Student: A loop tryptophan is the most distinctive residue at this site on gamma-glutamylcyclotransferase from Actinomycetota, and a 66-residue minibinder is modelled against it.

The target reads: MTHYFAYGSNMDPKQMATRGPGAVSVGCARLADYELAFVWDSPGWGGGVATVIPSSGREVWGVVWDLTDEHIEALDRYEGVAIGAYVRERLDVEAEAGLINALIYLATDDRQKQPSTQYVDALVRGAKAFALPDDYIEQLSAARG

The starting binder reads: KKKKKKKKFKKEKKKVEKKILKLFKKYLKKGGSEEDIIEFLAFNAGNYFSREEIAEIMEKYLASQQ

Co-folded model of the target and the binder:
Amino acid sequence: MTHYFAYGSNMDPKQMATRGPGAVSVGCARLADYELAFVWDSPGWGGGVATVIPSSGREVWGVVWDLTDEHIEALDRYEGVAIGAYVRERLDVEAEAGLINALIYLATDDRQKQPSTQYVDALVRGAKAFALPDDYIEQLSAARG
Amino acid sequence: KKKKKKKKFKKEKKKVEKKILKLFKKYLKKGGSEEDIIEFLAFNAGNYFSREEIAEIMEKYLASQQ
Repeated sequence: MTHYFAYGSNMDPKQMATRGPGAVSVGCARLADYELAFVWDSPGWGGGVATVIPSSGREVWGVVWDLTDEHIEALDRYEGVAIGAYVRERLDVEAEAGLINALIYLATDDRQKQPSTQYVDALVRGAKAFALPDDYIEQLSAARG
Repeated sequence: KKKKKKKKFKKEKKKVEKKILKLFKKYLKKGGSEEDIIEFLAFNAGNYFSREEIAEIMEKYLASQQ
């Protein structure tokens, strides 16, 4: 089992049920000294999609999932790891029980683009489902454009 | 009503196709394999294109470059 930190649409339980069937959530967590950014241009979503970039004093909230190797192989395909669309990294995130060294996917394209309303709705659904802080949910909602 | 919704879907599908082709060219230039690029684009095509349709678009593009 591998801890995976989702900060984008994979926070949404409906989407994660499709992409990683049977994956179990550990709960929400905080990635310190990073900030959320929207990059790339997803044909299906119709806008930018989430990544995180180093940013002292800022934070990103997300959901930790426990993944099998099969789940990770599937997520690698969704994230385009083989073609370098996203890359794997390991970062420490702060959960209630303490620090977790988690798998994270980072976008390689850094060109900013506003996310679609439907993409932000997926982020907000996940954030609410896992009780991310209200001020963070408000921050996500403000990205609608 | 049905006709208007179908026309809007076809218009959006064309926009999605253009983005898909642009990304295919990008990732080919970066050395990605055709099969991996097609799989990734299929996951990012929303409800507009199946994997088989993505593969057909890419094959037609490659054939047109000969």

How do they meet?

Tutor: Structures and outcomes here are all computed, with binding judged from predicted interfaces rather than measured. The binder's first helix lies against the target's Trp40, Asp41 and Pro43 loop, and its second against the target's Arg77 to Ala85 stretch. Each round edits the template, meaning the best binder so far.

Student: What do you predict for target engagement with Tyr27 to Trp, Asp36 to Gln and Phe40 to Met?

Tutor: Probably much weaker engagement. In the template, Tyr27 hydrogen-bonds to the target's Trp40 and touches Ile83 and Ala85, Asp36 meets Ala82, and Phe40 nestles among Trp40, Tyr78 to Gly80, Ile83 and Ala85. The variant cannot be placed reliably, perhaps because two neighbouring rings change shape at once.

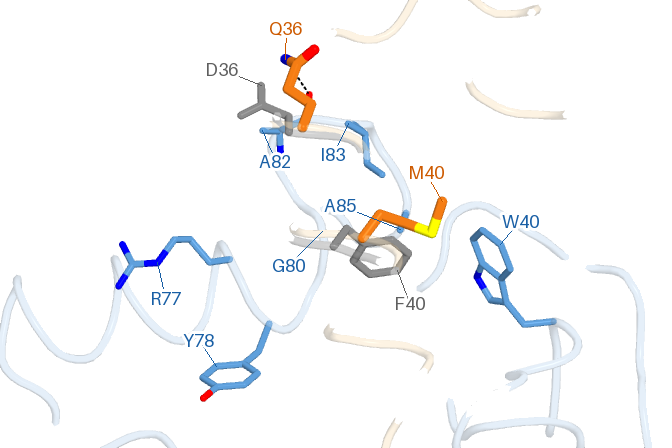
Phe40 to Met and Asp36 to Gln near the target's Trp40, Tyr78 and Ala82, with old side chains gray, new ones orange and target residues blue. In every panel, a dashed line is a polar contact in that particular model; the text counts only contacts that most of the models share.

Student: Would you expect Ile37 to Met and Asn44 to Ser to destabilise the complex?

Tutor: Yes, it is likely destabilised. Met37 only grazes the target's Ile83, where isoleucine rests against it. Ser44 keeps the backbone hydrogen bond to the target's Gly44 but trades contact with Trp40 for Pro43. Either change could loosen the fit.

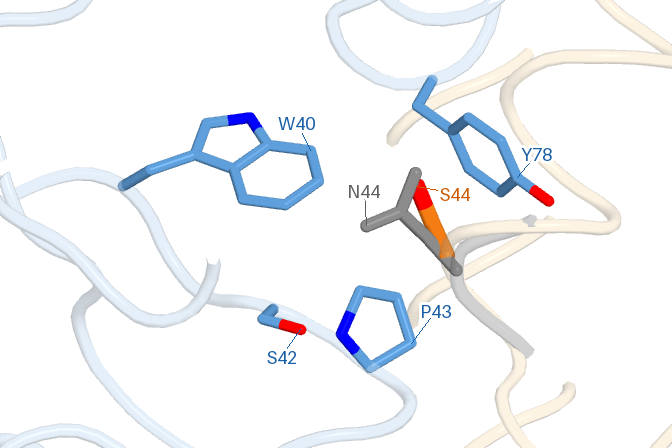
Asn44 to Ser beside the target's Trp40, Ser42 and Pro43.

Student: Is binding worse or better with Phe43 to Trp and Asn44 to Phe?

Tutor: Far worse, by prediction. The template's Phe43 lies on the target's Arg77 and Tyr78, and its Asn44 against Trp40. No dependable arrangement emerges for the variant; two enlarged side chains may crowd this end of the second helix.

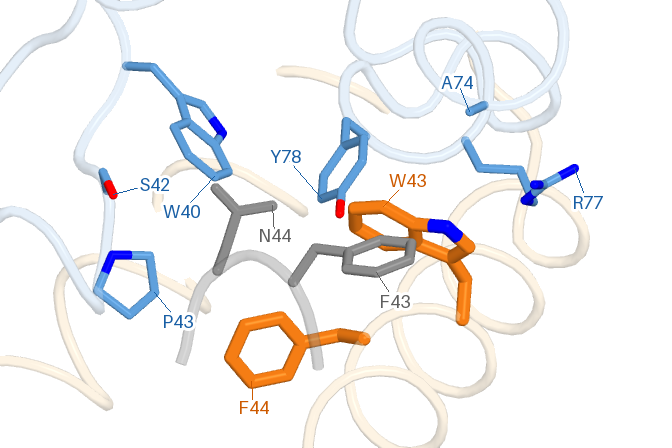
Phe43 to Trp and Asn44 to Phe, overlaid on the template's pose near the target's Trp40, Arg77 and Tyr78.

Student: Could Val16 to Ile, Tyr27 to Asn and Asp36 to Met weaken the interaction?

Tutor: Yes, they likely weaken it greatly. Val16 and Asp36 normally touch the target's Pro43 and Ala82, while Tyr27 spans Trp40, Ile83 and Ala85. Asparagine seems too short and polar for that span, though the variant's placement is too uncertain to tell.

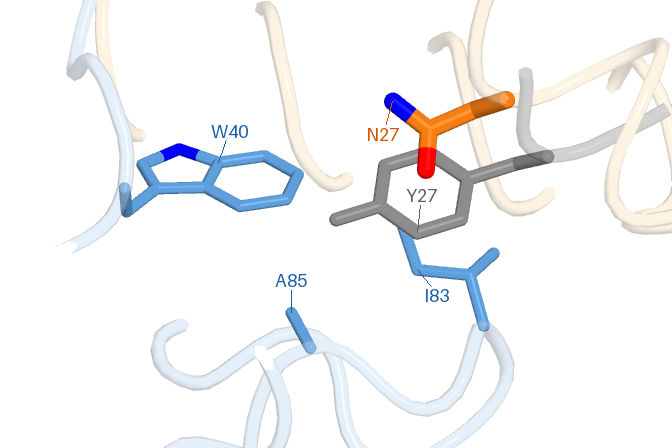
Tyr27 to Asn with the target's Trp40, Ile83 and Ala85.

Student: What happens to engagement with Lys11 to Arg and Tyr27 to Asn?

Tutor: It probably falls sharply, again without a trustworthy pose. Lys11 has no regular contact with the target, so suspicion falls mainly on removing the ring at 27 from its nonpolar surroundings.

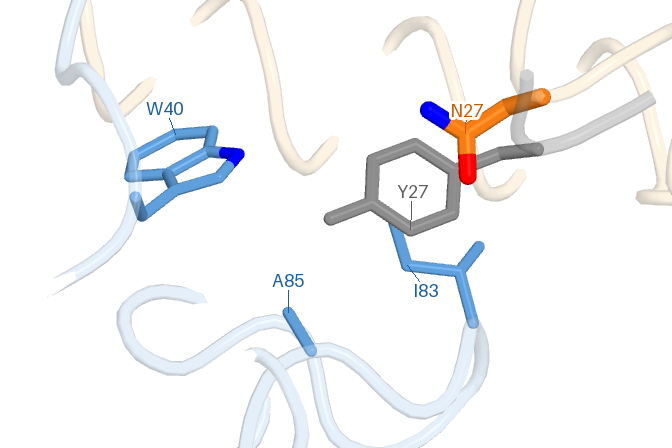
Tyr27 to Asn facing the target's Trp40, Ile83 and Ala85.

Student: Would Tyr27 to Arg and Phe40 to Tyr destabilise the complex?

Tutor: Yes, it is likely much less stable. Arg27 swaps the hydrogen bond with the target's Trp40 for one with the Ile83 backbone, and Tyr40 loses Tyr78. The binder's Ile37 leaves Ile83, while its Lys26 loses a salt bridge to Asp109 and sits near the like-charged Arg111. Added polarity may unsettle this largely nonpolar patch.

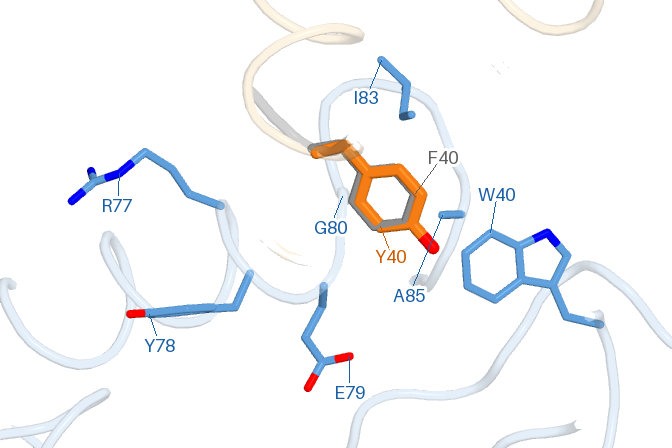
Phe40 to Tyr among the target's Trp40, Tyr78, Gly80 and Ile83.

Student: Is binding worse or better with Lys19 to Arg, Ile20 to Val and Ala45 to Leu?

Tutor: Much worse, in the model. Arg19 keeps the salt bridge to the target's Asp41, and Leu45 gains contact with Pro43. But the shorter Val20 no longer reaches that proline, and the binder's Val16 loses it too. The first helix's nonpolar cover for Pro43 may be hard to replace.

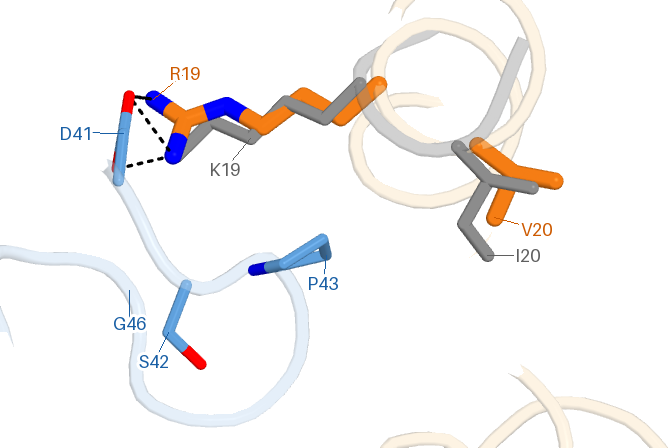
Lys19 to Arg and Ile20 to Val beside the target's Asp41 and Pro43.

Student: Could Val16 to Gly, Leu23 to Met and Asp36 to Thr weaken the interaction?

Tutor: Yes, a large loss is predicted. Gly16 and Met23 both give up the target's Pro43, although Met23 retains Trp40, and Thr36 shifts from Ala82 to Ile83. Again the proline is less covered, and glycine may also make the helix floppier.

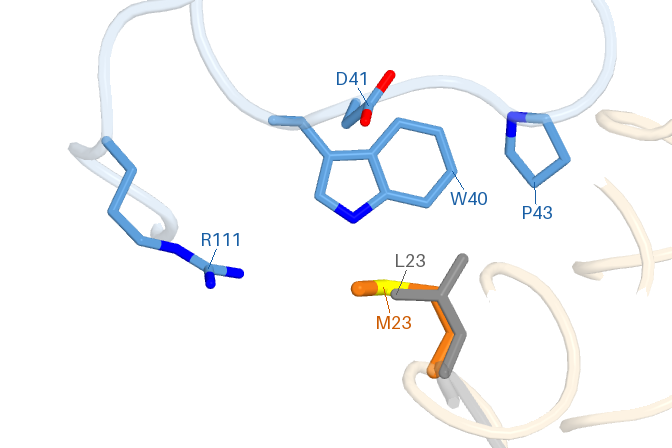
Leu23 to Met near the target's Trp40 and Pro43.

Student: What do you predict for Lys26 to Leu and Glu39 to Phe?

Tutor: Probably weaker engagement. Two salt bridges disappear, from Lys26 to the target's Asp109 and from Glu39 to its Arg77. Leu26 finds no lasting partner, and Phe39 still leans on Arg77, apparently without making up for the lost charge pairing.

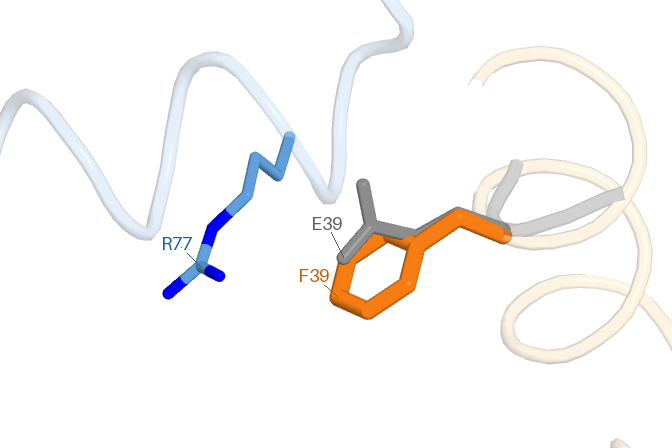
Glu39 to Phe against the target's Arg77.

Student: Would you expect Phe43 to Leu, Gly46 to Pro and Tyr61 to Phe to destabilise the complex?

Tutor: No, stability likely stays about the same. Leu43 takes over the contacts with the target's Arg77 and Tyr78, so a ring seems unnecessary there, and the binder's Asn44 gains a hydrogen bond to the Tyr78 backbone. Pro46 loses a faint contact with the target's Gly44, and position 61 stays off the interface. The starting design remains the template.

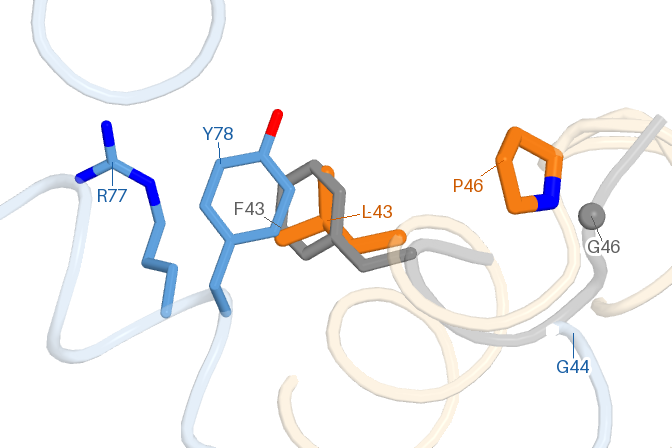
Phe43 to Leu and Gly46 to Pro near the target's Gly44, Arg77 and Tyr78.

Student: Is binding worse or better with Lys19 to Tyr, Ile20 to Thr and Glu39 to Gln?

Tutor: Predicted to be worse. The salt bridges to the target's Asp41 and Arg77 both go, though Tyr19 hydrogen-bonds to the Asp41 backbone. Thr20 only brushes Pro43, and the binder's Ile37 leaves Ile83. Lost charge pairing and thinner packing could both contribute.

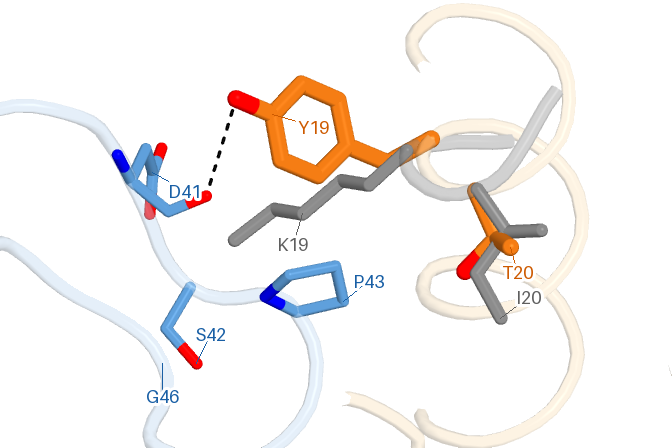
Lys19 to Tyr and Ile20 to Thr by the target's Asp41 and Pro43.

Student: Could Lys19 to Ala, Tyr27 to Met and Ile37 to Met weaken the interaction?

Tutor: Yes, they likely weaken it severely. Ala19 loses the target's Asp41, Met27 loses Ala85 and the Trp40 hydrogen bond, and Met37 hardly reaches Ile83. The binder's Lys26 and Lys30 move onto Trp40, with Lys30 also bonding to Thr108, but its Phe40 and Asn44 leave that tryptophan, and Phe40 leaves Tyr78. The new contacts look like poor compensation.

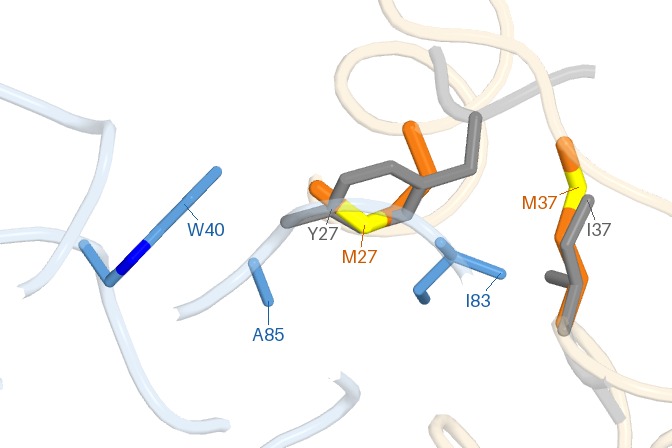
Tyr27 to Met and Ile37 to Met with the target's Trp40, Ile83 and Ala85.

Student: What follows for engagement from Tyr27 to Met, Phe40 to Met and Phe43 to Asp?

Tutor: Probably far weaker engagement, and the model settles on no convincing pose. Three rings that cover the target from Trp40 across to Arg77, Tyr78 and Ile83 vanish together. Flexible methionines and a small charged aspartate presumably cannot reproduce that surface.

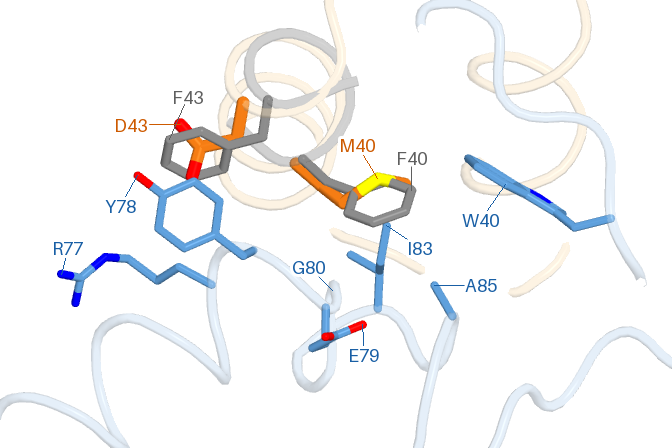
Phe40 to Met and Phe43 to Asp, overlaid on the template's pose near the target's Trp40, Arg77 and Tyr78.

Student: Would Lys1 to Gly and Phe43 to Leu destabilise the complex?

Tutor: No, it is likely stabilised, and both edits enter the template. Position 1 has no steady target contact before or after. Leu43 keeps the target's Arg77 and Tyr78, and the binder's Asn44 again bonds to the Tyr78 backbone, perhaps because leucine leaves more room. Yet the same leucine and bond came with no gain in round ten, so the contacts don't fully explain this one.

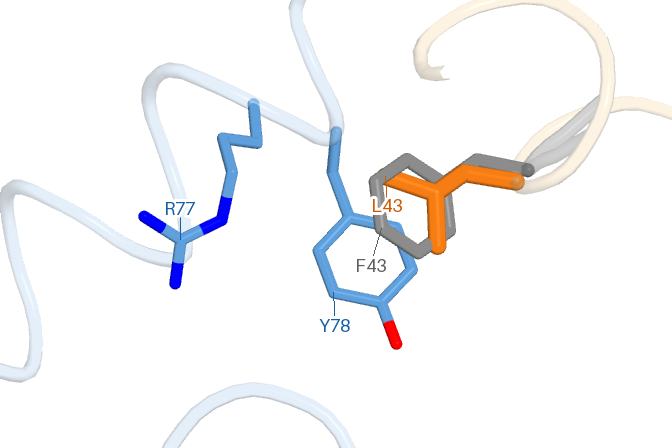
Phe43 to Leu against the target's Arg77 and Tyr78.

Student: Is binding worse or better with Lys19 to Tyr, Gly32 to Phe and Phe40 to Arg?

Tutor: Far worse is the prediction, with no reliable placement. Tyr19 cannot replace the charge paired with the target's Asp41, Phe32 adds bulk to a binder loop that only skims Ile83, and Arg40 brings a charge where a ring is closely enclosed. Any of these could be responsible.

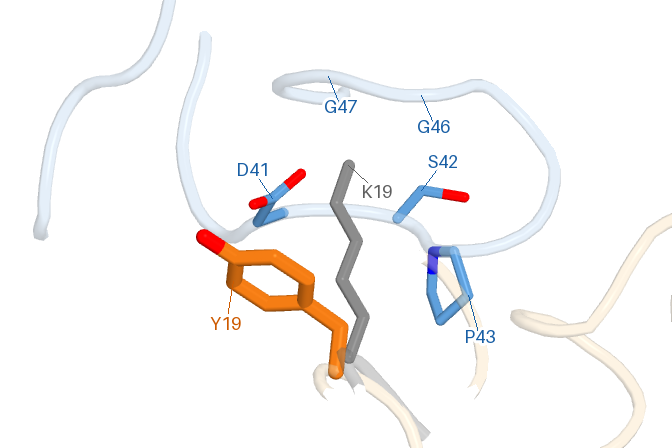
Lys19 to Tyr, overlaid on the template's pose by the target's Asp41 and Pro43.

Student: Could Asp36 to Leu, Ala45 to Val and Gly46 to Leu weaken the interaction?

Tutor: Yes, they likely do. Leu36 only grazes the target's Ala82 and Ile83, where aspartate rests on Ala82. Val45 gains Pro43, while Leu46 finds no partner. The binder's Asn44 switches its hydrogen bond from the Tyr78 backbone to the target's Ser42, which may be a poorer arrangement.

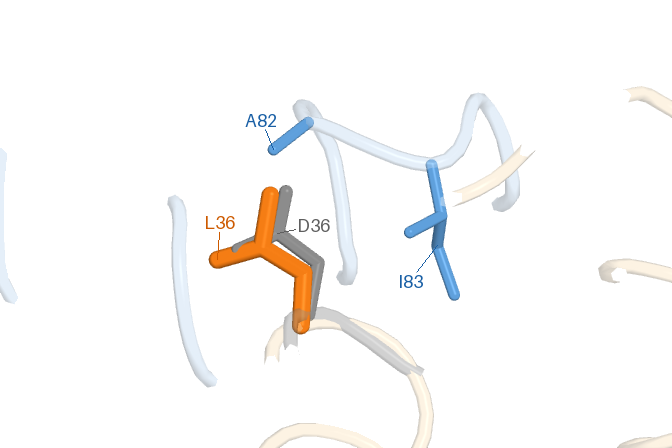
Asp36 to Leu beside the target's Ala82 and Ile83.

Student: What do you predict for Glu17 to Lys and Gly46 to Glu?

Tutor: Probably no real change in engagement, so the template stands. Neither position holds a steady contact before or after, which may be why both accept a change of charge.

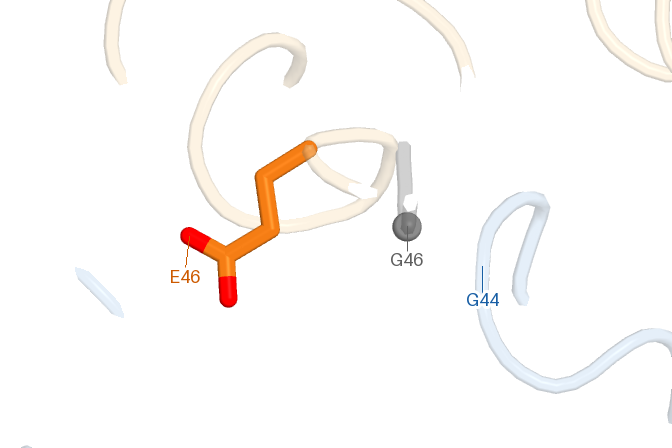
Gly46 to Glu near the target's Gly44.

Student: Would you expect Lys19 to Met and Phe40 to Asn to destabilise the complex?

Tutor: Yes, likely by a large margin, and the variant's position is uncertain. Methionine cannot form a salt bridge with the target's Asp41, and a small amide probably cannot fill the phenyl ring's space among Tyr78, Gly80 and Ile83.

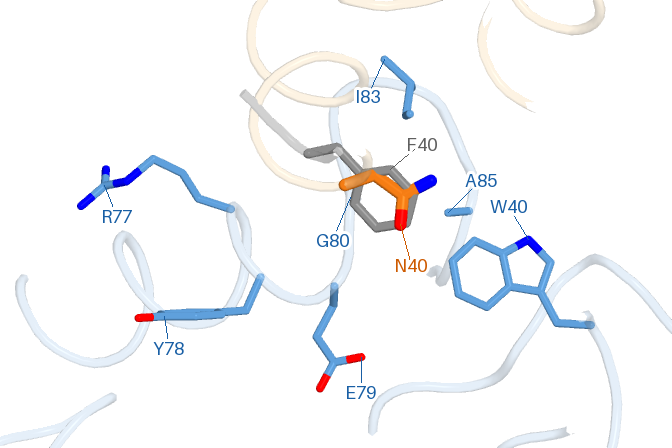
Phe40 to Asn, overlaid on the template's pose among the target's Trp40, Tyr78, Gly80 and Ile83.

Student: Is binding worse or better with Lys13 to Arg, Val16 to Ala and Tyr27 to Phe?

Tutor: Better, by prediction, and all three are kept. Position 13 stays off the interface, and Ala16 still touches the target's Pro43. Phe27 gives up the hydrogen bond but rests on Trp40, Ile83 and Ala85, suggesting that the ring matters more than the hydroxyl. The binder's Lys26 moves from Asp109 onto Trp40, while its Phe40 leaves that tryptophan. No edit can be credited alone.

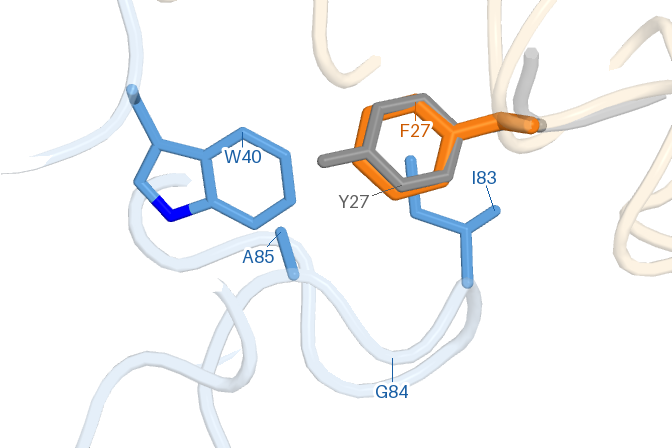
Tyr27 to Phe among the target's Trp40, Ile83 and Ala85.

Student: Which design comes out best?

Tutor: This one, with Lys1 to Gly, Lys13 to Arg, Val16 to Ala, Tyr27 to Phe and Phe43 to Leu. It has a confidently modelled interface and is predicted to bind better than the start.

Its sequence is: GKKKKKKKFKKERKKAEKKILKLFKKFLKKGGSEEDIIEFLALNAGNYFSREEIAEIMEKYLASQQ

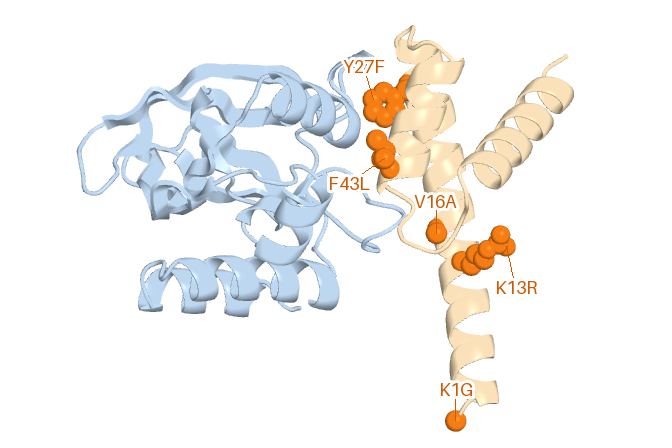
The whole final complex, with the target pale blue, the binder pale orange and side chains that differ from the start as orange spheres.

Student: So what does this target want from a binder?

Tutor: The predictions favor phenyl rings at binder positions 27 and 40, covering the target's Trp40, Tyr78, Ile83 and Ala85 between them, with Ile37 alongside. They favor nonpolar cover for the target's Pro43 from Ile20, Leu23 and a small residue at 16, and charge pairs from Lys19 to the target's Asp41 and Glu39 to its Arg77. Leucine suits binder position 43, next to an Asn44 that hydrogen-bonds to the target's backbone.

With edits always grouped, individual blame is an inference, but the predictions argue against replacing Phe40, putting anything other than Phe or Tyr at 27, enlarging 43 and 44 together, uncovering the target's Pro43, or neutralising Lys19 and Glu39.